The starting design is a 63-residue minibinder that lays its fourth helix against a largely helical face of a DUF3861 domain-containing protein from Rheinheimera sp.

The target: MQHHYRVQLQKLDDSAAVLQFDCQNHDDIFAILARSQGKLKLTETEHQALIVGLKLFSEVMMQHRKEELFKEFQPHFKQFIGHLKRTVRGSGPEVSE

The starting binder: RRLREKVLREIKDEDEREMAAEMFDELDEEEEEAMEEYIKNYGGEEVFVAVFFFFFYLLVKKD

Computed backbone of the complex, before any changes:
Amino acid sequence: MQHHYRVQLQKLDDSAAVLQFDCQNHDDIFAILARSQGKLKLTETEHQALIVGLKLFSEVMMQHRKEELFKEFQPHFKQFIGHLKRTVRGSGPEVSE
Amino acid sequence: RRLREKVLREIKDEDEREMAAEMFDELDEEEEEAMEEYIKNYGGEEVFVAVFFFFFYLLVKKD
């Protein structure tokens, strides 16, 4: 199922600096925020920025995953996402001693 | 035959298949079962994409 979002970026000290766009995502980003709250040793703002940034980036990256810009980064992003999953849900079968 | 072997067989790009294999190795038994249901219901996209986004789905799945 696709989830639809409206993203707005407003530079706080420049009211003319506004970016707004609509996009789709594979995930309910708010559900991810709620599930991962308190598990990453981040401030609330850092956590929000990390999760929102990750989901917006990953959607674009996977749509273009075979293009050179993104292909060489995929293994690194995969490693990060695996680590994120372990941190939020706990270790997989053979990850930790 | 494991679910892992069935899923990996569907991924034609060798680099993507290797990445998916590593992602499979991060899953415990319950998570592997959840992946099977996720992929069955994913619909319309390549299996590698489904495997990749399954890791984000795990972030919302309650245990």

Binder Phe48, Phe52 and Phe53 gather around target Met62, while Phe55, Phe56 and Leu59 cover the target's stretch from Ile81 to Val88. Nearby, acidic binder residues pair with target lysines and arginines. All structures and outcomes here are computed predictions, not measurements. Each mutant is made from the parent sequence, meaning the best design so far, and replaces it only by ranking higher.

Is the interaction likely to be reinforced by changing aspartate 28 to proline, glutamate 46 to isoleucine and phenylalanine 55 to alanine? No, likely undermined. The mutant cannot be placed reliably. In the parent sequence, Glu46 pairs with target Arg65 and Phe55 covers target Ile81, Gly82 and Lys85, so either loss could matter, as could a stiffer loop at 28.

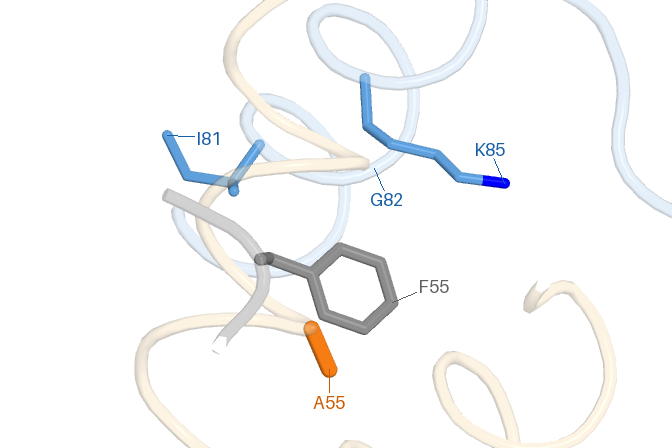
Phenylalanine 55 to alanine, overlaid on the parent's pose, with the old side chain gray, the new one orange and target Ile81, Gly82 and Lys85 blue. These views use one predicted model apiece and draw its polar contacts as dashes; the description keeps to bonds found in a majority of the models.

Is binding preserved, improved or reduced when leucine 59 changes to valine? Preserved, in the prediction. The shorter side chain keeps target Leu84 and Lys85 but loses Ile32 and Val88, apparently at little cost.

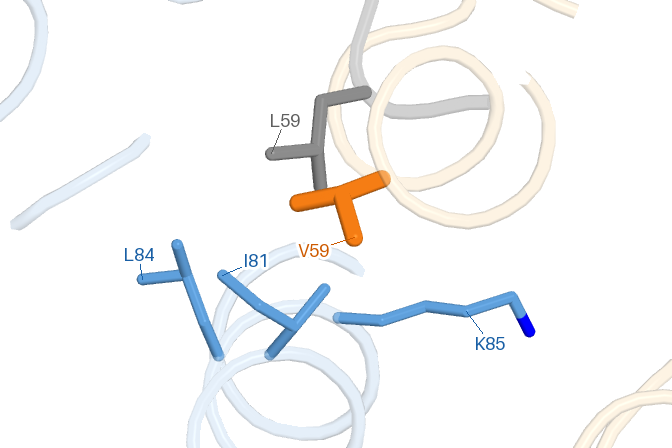
Leucine 59 to valine, overlaid on the new pose, beside target Ile81, Leu84 and Lys85.

How would you describe the impact on binding of phenylalanine 56 to aspartate with leucine 59 to isoleucine? Negligible, most likely. Asp56 trades the ring's broad packing, including target Ile32, Phe77 and Ile81, for a salt bridge to target Lys55, which may compensate. Ile59 rests against target Ile81 and Leu84.

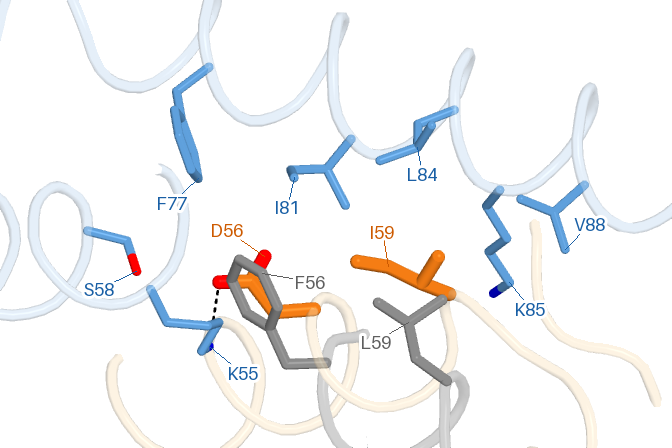
Phenylalanine 56 to aspartate and leucine 59 to isoleucine, with target Lys55, Phe77, Ile81 and Leu84.

Is changing valine 60 to leucine likely to reinforce the interaction? No, it likely leaves it as is. Leu60 keeps target Ile32, exchanges Ala31 for Leu84 and adds a backbone hydrogen bond to Arg35, with no evident net benefit.

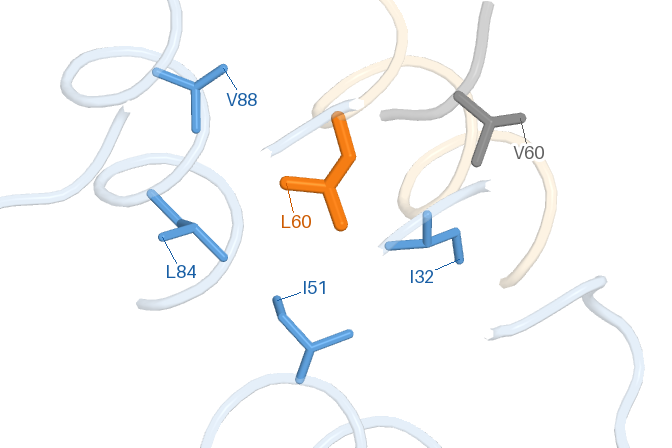
Valine 60 to leucine, overlaid on the new pose, among target Ile32, Ile51, Leu84 and Val88.

Does binding hold, improve or fall after glutamate 26 to aspartate and phenylalanine 53 to arginine? It is predicted to hold. Arg53 gives up target Met62 but hydrogen-bonds to His26 and pairs with Glu59, plausibly an even trade. Asp26 keeps the salt bridge to target Arg86 and adds one to Lys85.

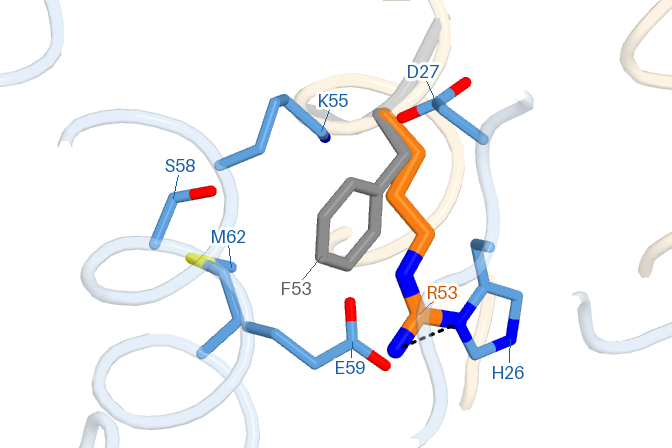
Phenylalanine 53 to arginine, near target His26, Glu59 and Met62.

What is the impact on binding of leucine 59 to alanine with aspartate 63 to tryptophan? Probably negligible. Ala59 reaches only target Lys85, while Trp63 replaces a salt bridge to target Arg89 with packing against Lys39 and Val88. The edits may cancel, or neither may matter much.

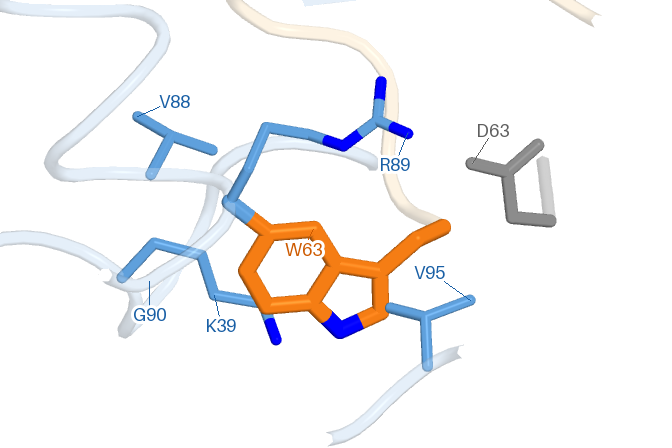
Aspartate 63 to tryptophan, near target Lys39, Val88 and Arg89.

Is the interaction likely to be reinforced by methionine 19 to leucine? No, likely unchanged. This second-helix position stays hydrophobic and stays against target Gln74, merely exchanging Pro75 for Lys78.

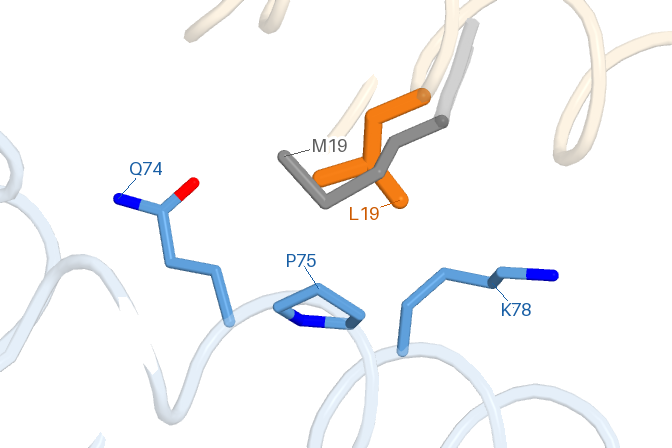
Methionine 19 to leucine, beside target Gln74, Pro75 and Lys78.

Is binding preserved, improved or reduced following methionine 19 to leucine, leucine 58 to glutamine and valine 60 to tryptophan? Improved, by prediction, and all three edits enter the parent sequence. Where Val60 meets target Ala31 and Ile32, the much larger Trp60 spans Ile32, Ser36, Ile51, Leu84 and Val88. Gln58 sheds leucine's packing but keeps its backbone hydrogen bond to target Arg89, and Leu19 adds target Lys78. Tryptophan filling a mostly hydrophobic pocket is an appealing explanation, though no mutant isolates it.

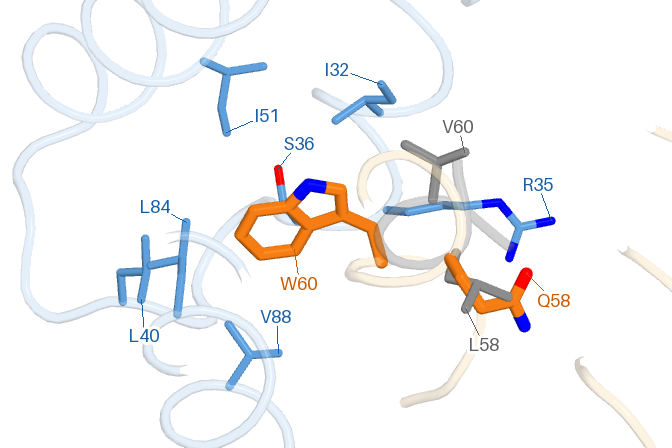
Valine 60 to tryptophan and leucine 58 to glutamine, overlaid on the new pose, with target Ile32, Ile51, Leu84 and Val88.

How do phenylalanine 52 to glycine and lysine 62 to leucine affect binding? Negatively, most likely, and no dependable model of the complex emerges. In the parent sequence, Lys62 only grazes target Lys39, whereas Phe52 sits against target Met61, Met62 and Phe77. Glycine removes that ring and tends to loosen helices, making it the stronger suspect.

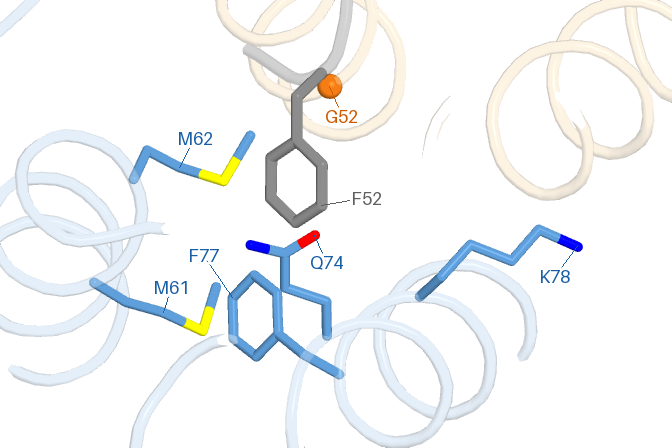
Phenylalanine 52 to glycine, beside target Met61, Met62 and Phe77.

Is leucine 59 to methionine likely to strengthen the interaction? No, it likely stays as is. These similarly sized hydrophobic side chains both touch target Ile81, Leu84 and Lys85.

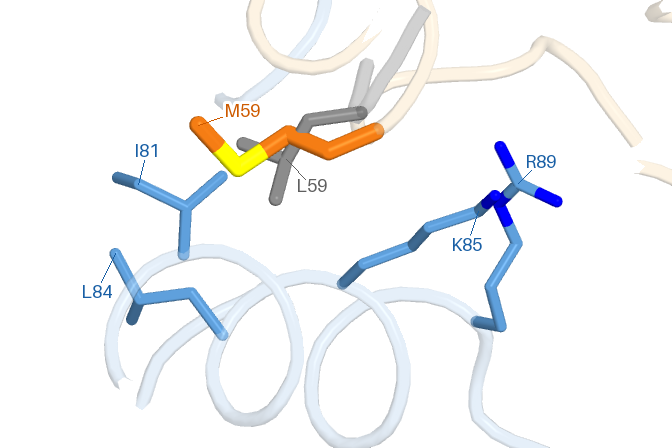
Leucine 59 to methionine, with target Ile81, Leu84 and Lys85.

Does binding hold, improve or fall with leucine 27 to isoleucine and phenylalanine 55 to tyrosine? It is predicted to improve, and both edits are carried forward. Tyr55 keeps the ring against target Lys78, Ile81 and Gly82 and also reaches Lys85, while Ile27 loses a glancing contact with that lysine. Elsewhere, binder Asp15 pairs with target Lys71. A ring with a polar tip may suit this lysine-lined patch, but the loop edit could contribute indirectly.

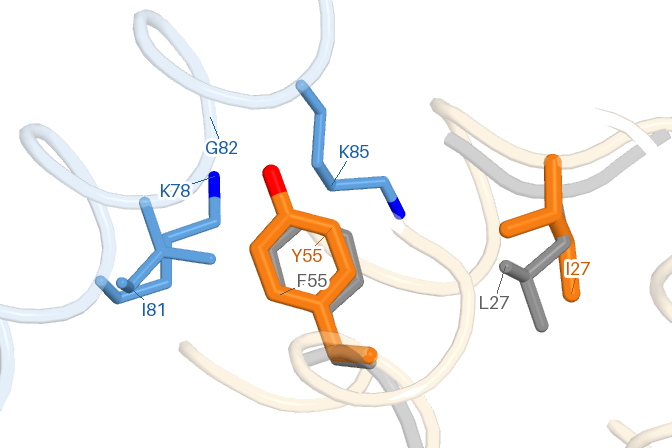
Phenylalanine 55 to tyrosine and leucine 27 to isoleucine, with target Lys78, Ile81, Gly82 and Lys85.

How would you describe the impact on binding of glutamate 22 to leucine, glutamate 31 to proline and phenylalanine 48 to methionine? Strongly negative, most likely. With the mutant's placement uncertain, only the old contacts offer clues: Glu22 pairs with target Lys78, Glu31 with target Arg89, and Phe48 lies against target Met62 and Arg65. Lost charges, a lost ring and a proline in the third helix could all contribute.

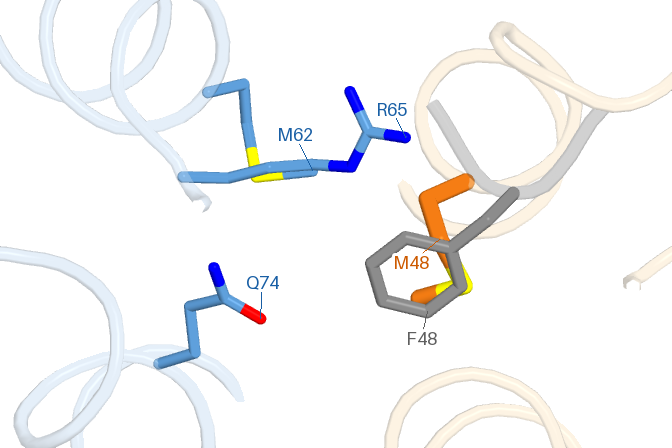
Phenylalanine 48 to methionine, overlaid on the parent's pose, near target Met62, Arg65 and Gln74.

Is the interaction likely to be reinforced by valine 49 to proline? No, likely undermined. Both residues touch target Met62 and Arg65, so direct packing does not explain it. Proline may disturb the fourth helix, which would fit binder Glu45 losing its backbone hydrogen bond to target Arg65.

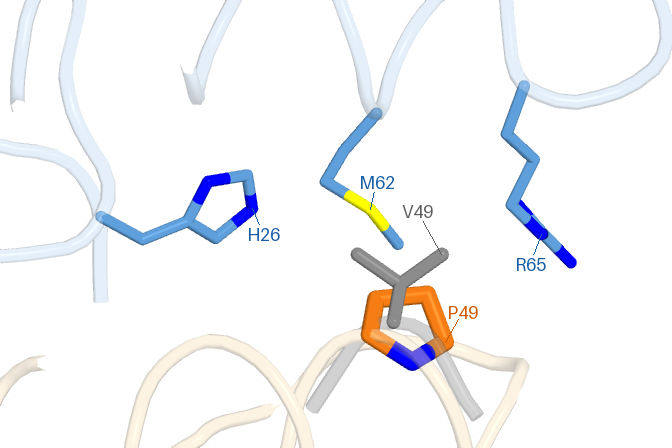
Valine 49 to proline, beside target His26, Met62 and Arg65.

Is binding preserved, improved or reduced following glutamine 58 to leucine and leucine 59 to lysine? Reduced, in the prediction. Position 58 loses its backbone hydrogen bond to target Arg89, and Lys59 leaves target Leu84 while bringing a positive charge close to Lys85. Repulsion is a reasonable guess, since several uncharged residues are tolerated at 59.

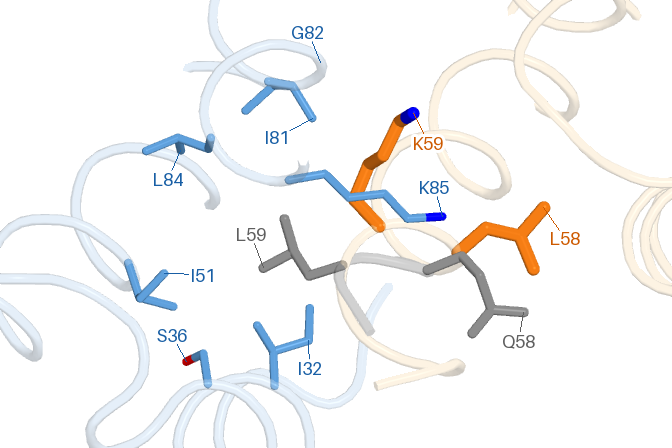
Leucine 59 to lysine and glutamine 58 to leucine, with target Ile81, Leu84 and Lys85.

What is the impact on binding of glutamate 26 to histidine with phenylalanine 53 to methionine? Negative, most likely. His26 only brushes target Lys78, where glutamate forms a salt bridge. Met53 retains the ring's partners, target His26, Ser58, Glu59 and Met62. That points toward the lost charge, although methionine may also fit less snugly.

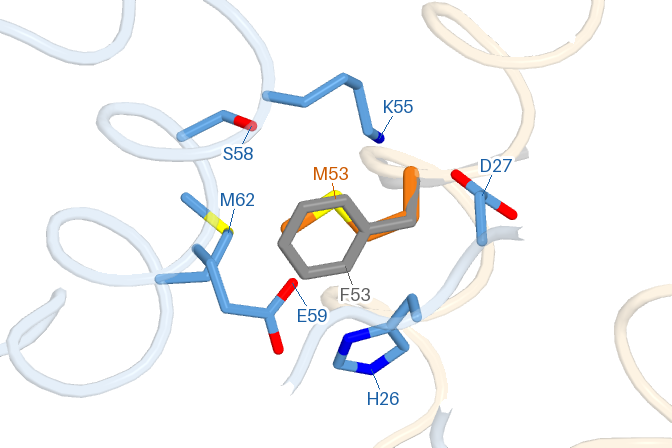
Phenylalanine 53 to methionine, among target His26, Ser58, Glu59 and Met62.

Are leucine 19 to methionine and phenylalanine 56 to leucine likely to reinforce the interaction? No, they likely undermine it severely. Leu56 keeps target Ile81 but loses Leu54, Lys55 and Phe77, and Met19 loses target Lys78. Swapping these residues at 19 is neutral in the starting design, so suspicion falls on 56. Aspartate's earlier tolerance there may reflect its salt bridge, which leucine cannot make, or the different parent sequence.

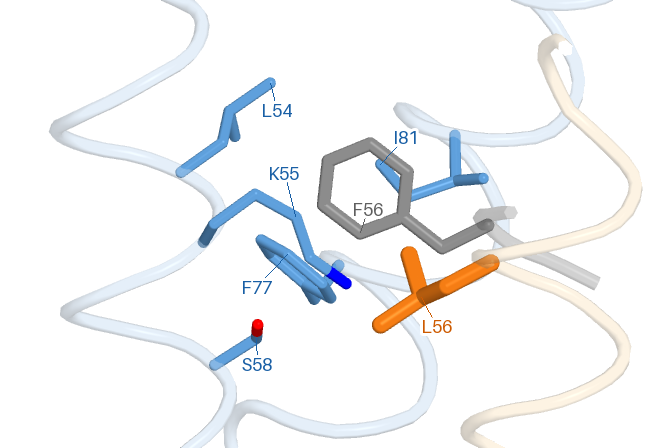
Phenylalanine 56 to leucine, among target Leu54, Lys55, Phe77 and Ile81.

Does binding hold, improve or fall when leucine 59 changes to valine in this parent sequence? It is predicted to improve, and the edit is kept. Val59 leaves target Leu84, stays against Lys85 and gains a backbone hydrogen bond to Arg89. Binder Glu26 and Gln58 also gain hydrogen bonds to target Lys85. The same edit is neutral in the starting design, so context matters: perhaps a smaller neighbor lets the helix settle around the bulky Trp60.

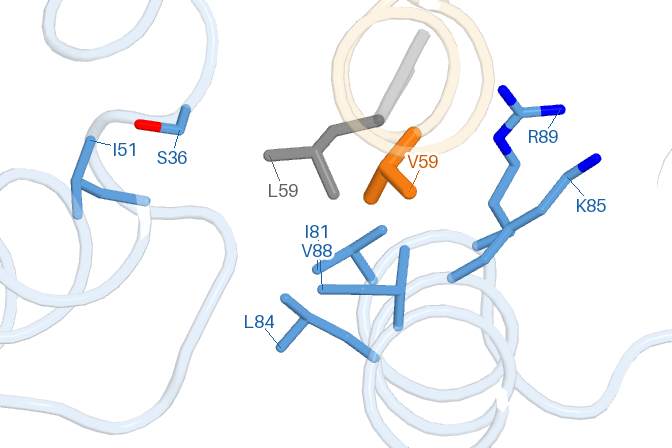
Leucine 59 to valine, with target Leu84, Lys85 and Arg89.

How would you describe the impact of tyrosine 57 to glutamine on binding? Strongly negative, most likely. Tyr57 leans on target Ile32 and hydrogen-bonds to Arg35, whereas Gln57 offers only a hydrogen bond to target Asp27. This lone edit suggests that the site favors a ring and a polar group together.

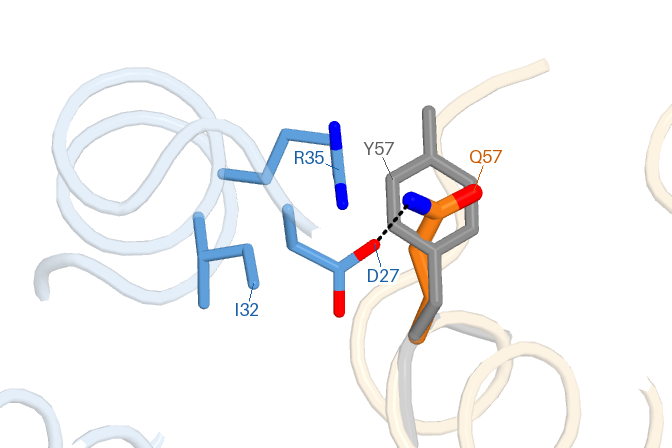
Tyrosine 57 to glutamine, beside target Asp27, Ile32 and Arg35.

Is the interaction likely to be reinforced by phenylalanine 53 to arginine, tyrosine 57 to arginine and valine 59 to leucine? No, likely much weakened. Arg53 pairs with target Glu59 and Arg57 with target Asp27, but the rings' contacts with target Met62, Ile32 and Arg35 disappear. Leu59 undoes a helpful edit and loses the backbone hydrogen bond to target Arg89. Since an earlier mutant tolerates Arg53, the other two edits are the likelier causes.

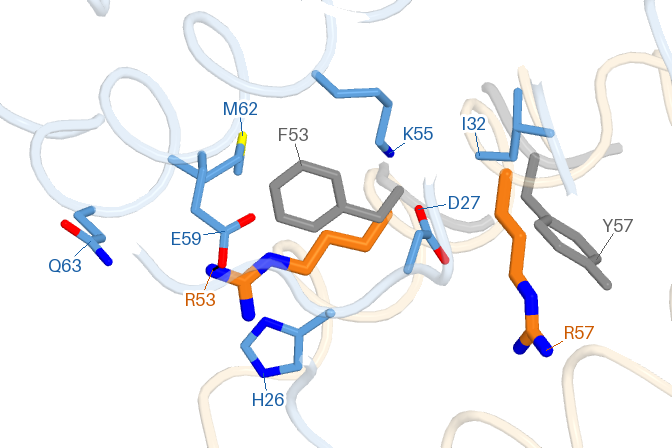
Phenylalanine 53 to arginine and tyrosine 57 to arginine, with target His26, Asp27, Ile32 and Glu59.

The best design overall carries Leu19, Ile27, Tyr55, Gln58, Val59 and Trp60. It ranks far above the start, and its interface is predicted with confidence.

Its sequence: RRLREKVLREIKDEDERELAAEMFDEIDEEEEEAMEEYIKNYGGEEVFVAVFFFYFYQVWKKD

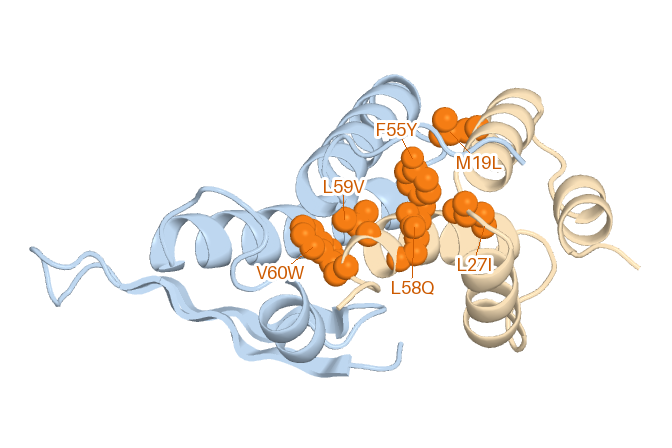
The whole final complex, with the target pale blue, the binder pale orange and side chains that differ from the start as orange spheres.

For this target, the predictions favor an aromatic-rich helix. Binder Phe48, Val49, Phe52 and Phe53 surround target Met62, Phe56 reaches target Leu54 and Ile81, and Trp60 occupies the pocket by target Ile51, Leu84 and Val88. Tyrosine appears to suit places where hydrophobic surface meets basic residues, at 55 and most clearly at 57. With tryptophan at 60, compact, uncharged valine does best among the residues tried at 59, and both it and Gln58 make backbone hydrogen bonds to target Arg89.

Around that core, the favored designs keep a hydrophobic residue at 19 and acids at 22, 26 and 31, facing target Lys78, Lys85 and Arg89. The predictions argue against proline at 49 and against replacing Tyr57, even when new polar contacts appear. Less certainly, because the edits come in combination, they also disfavor glycine at 52, alanine at 55, leucine at 56, a positive charge at 59 and removing those flanking acids.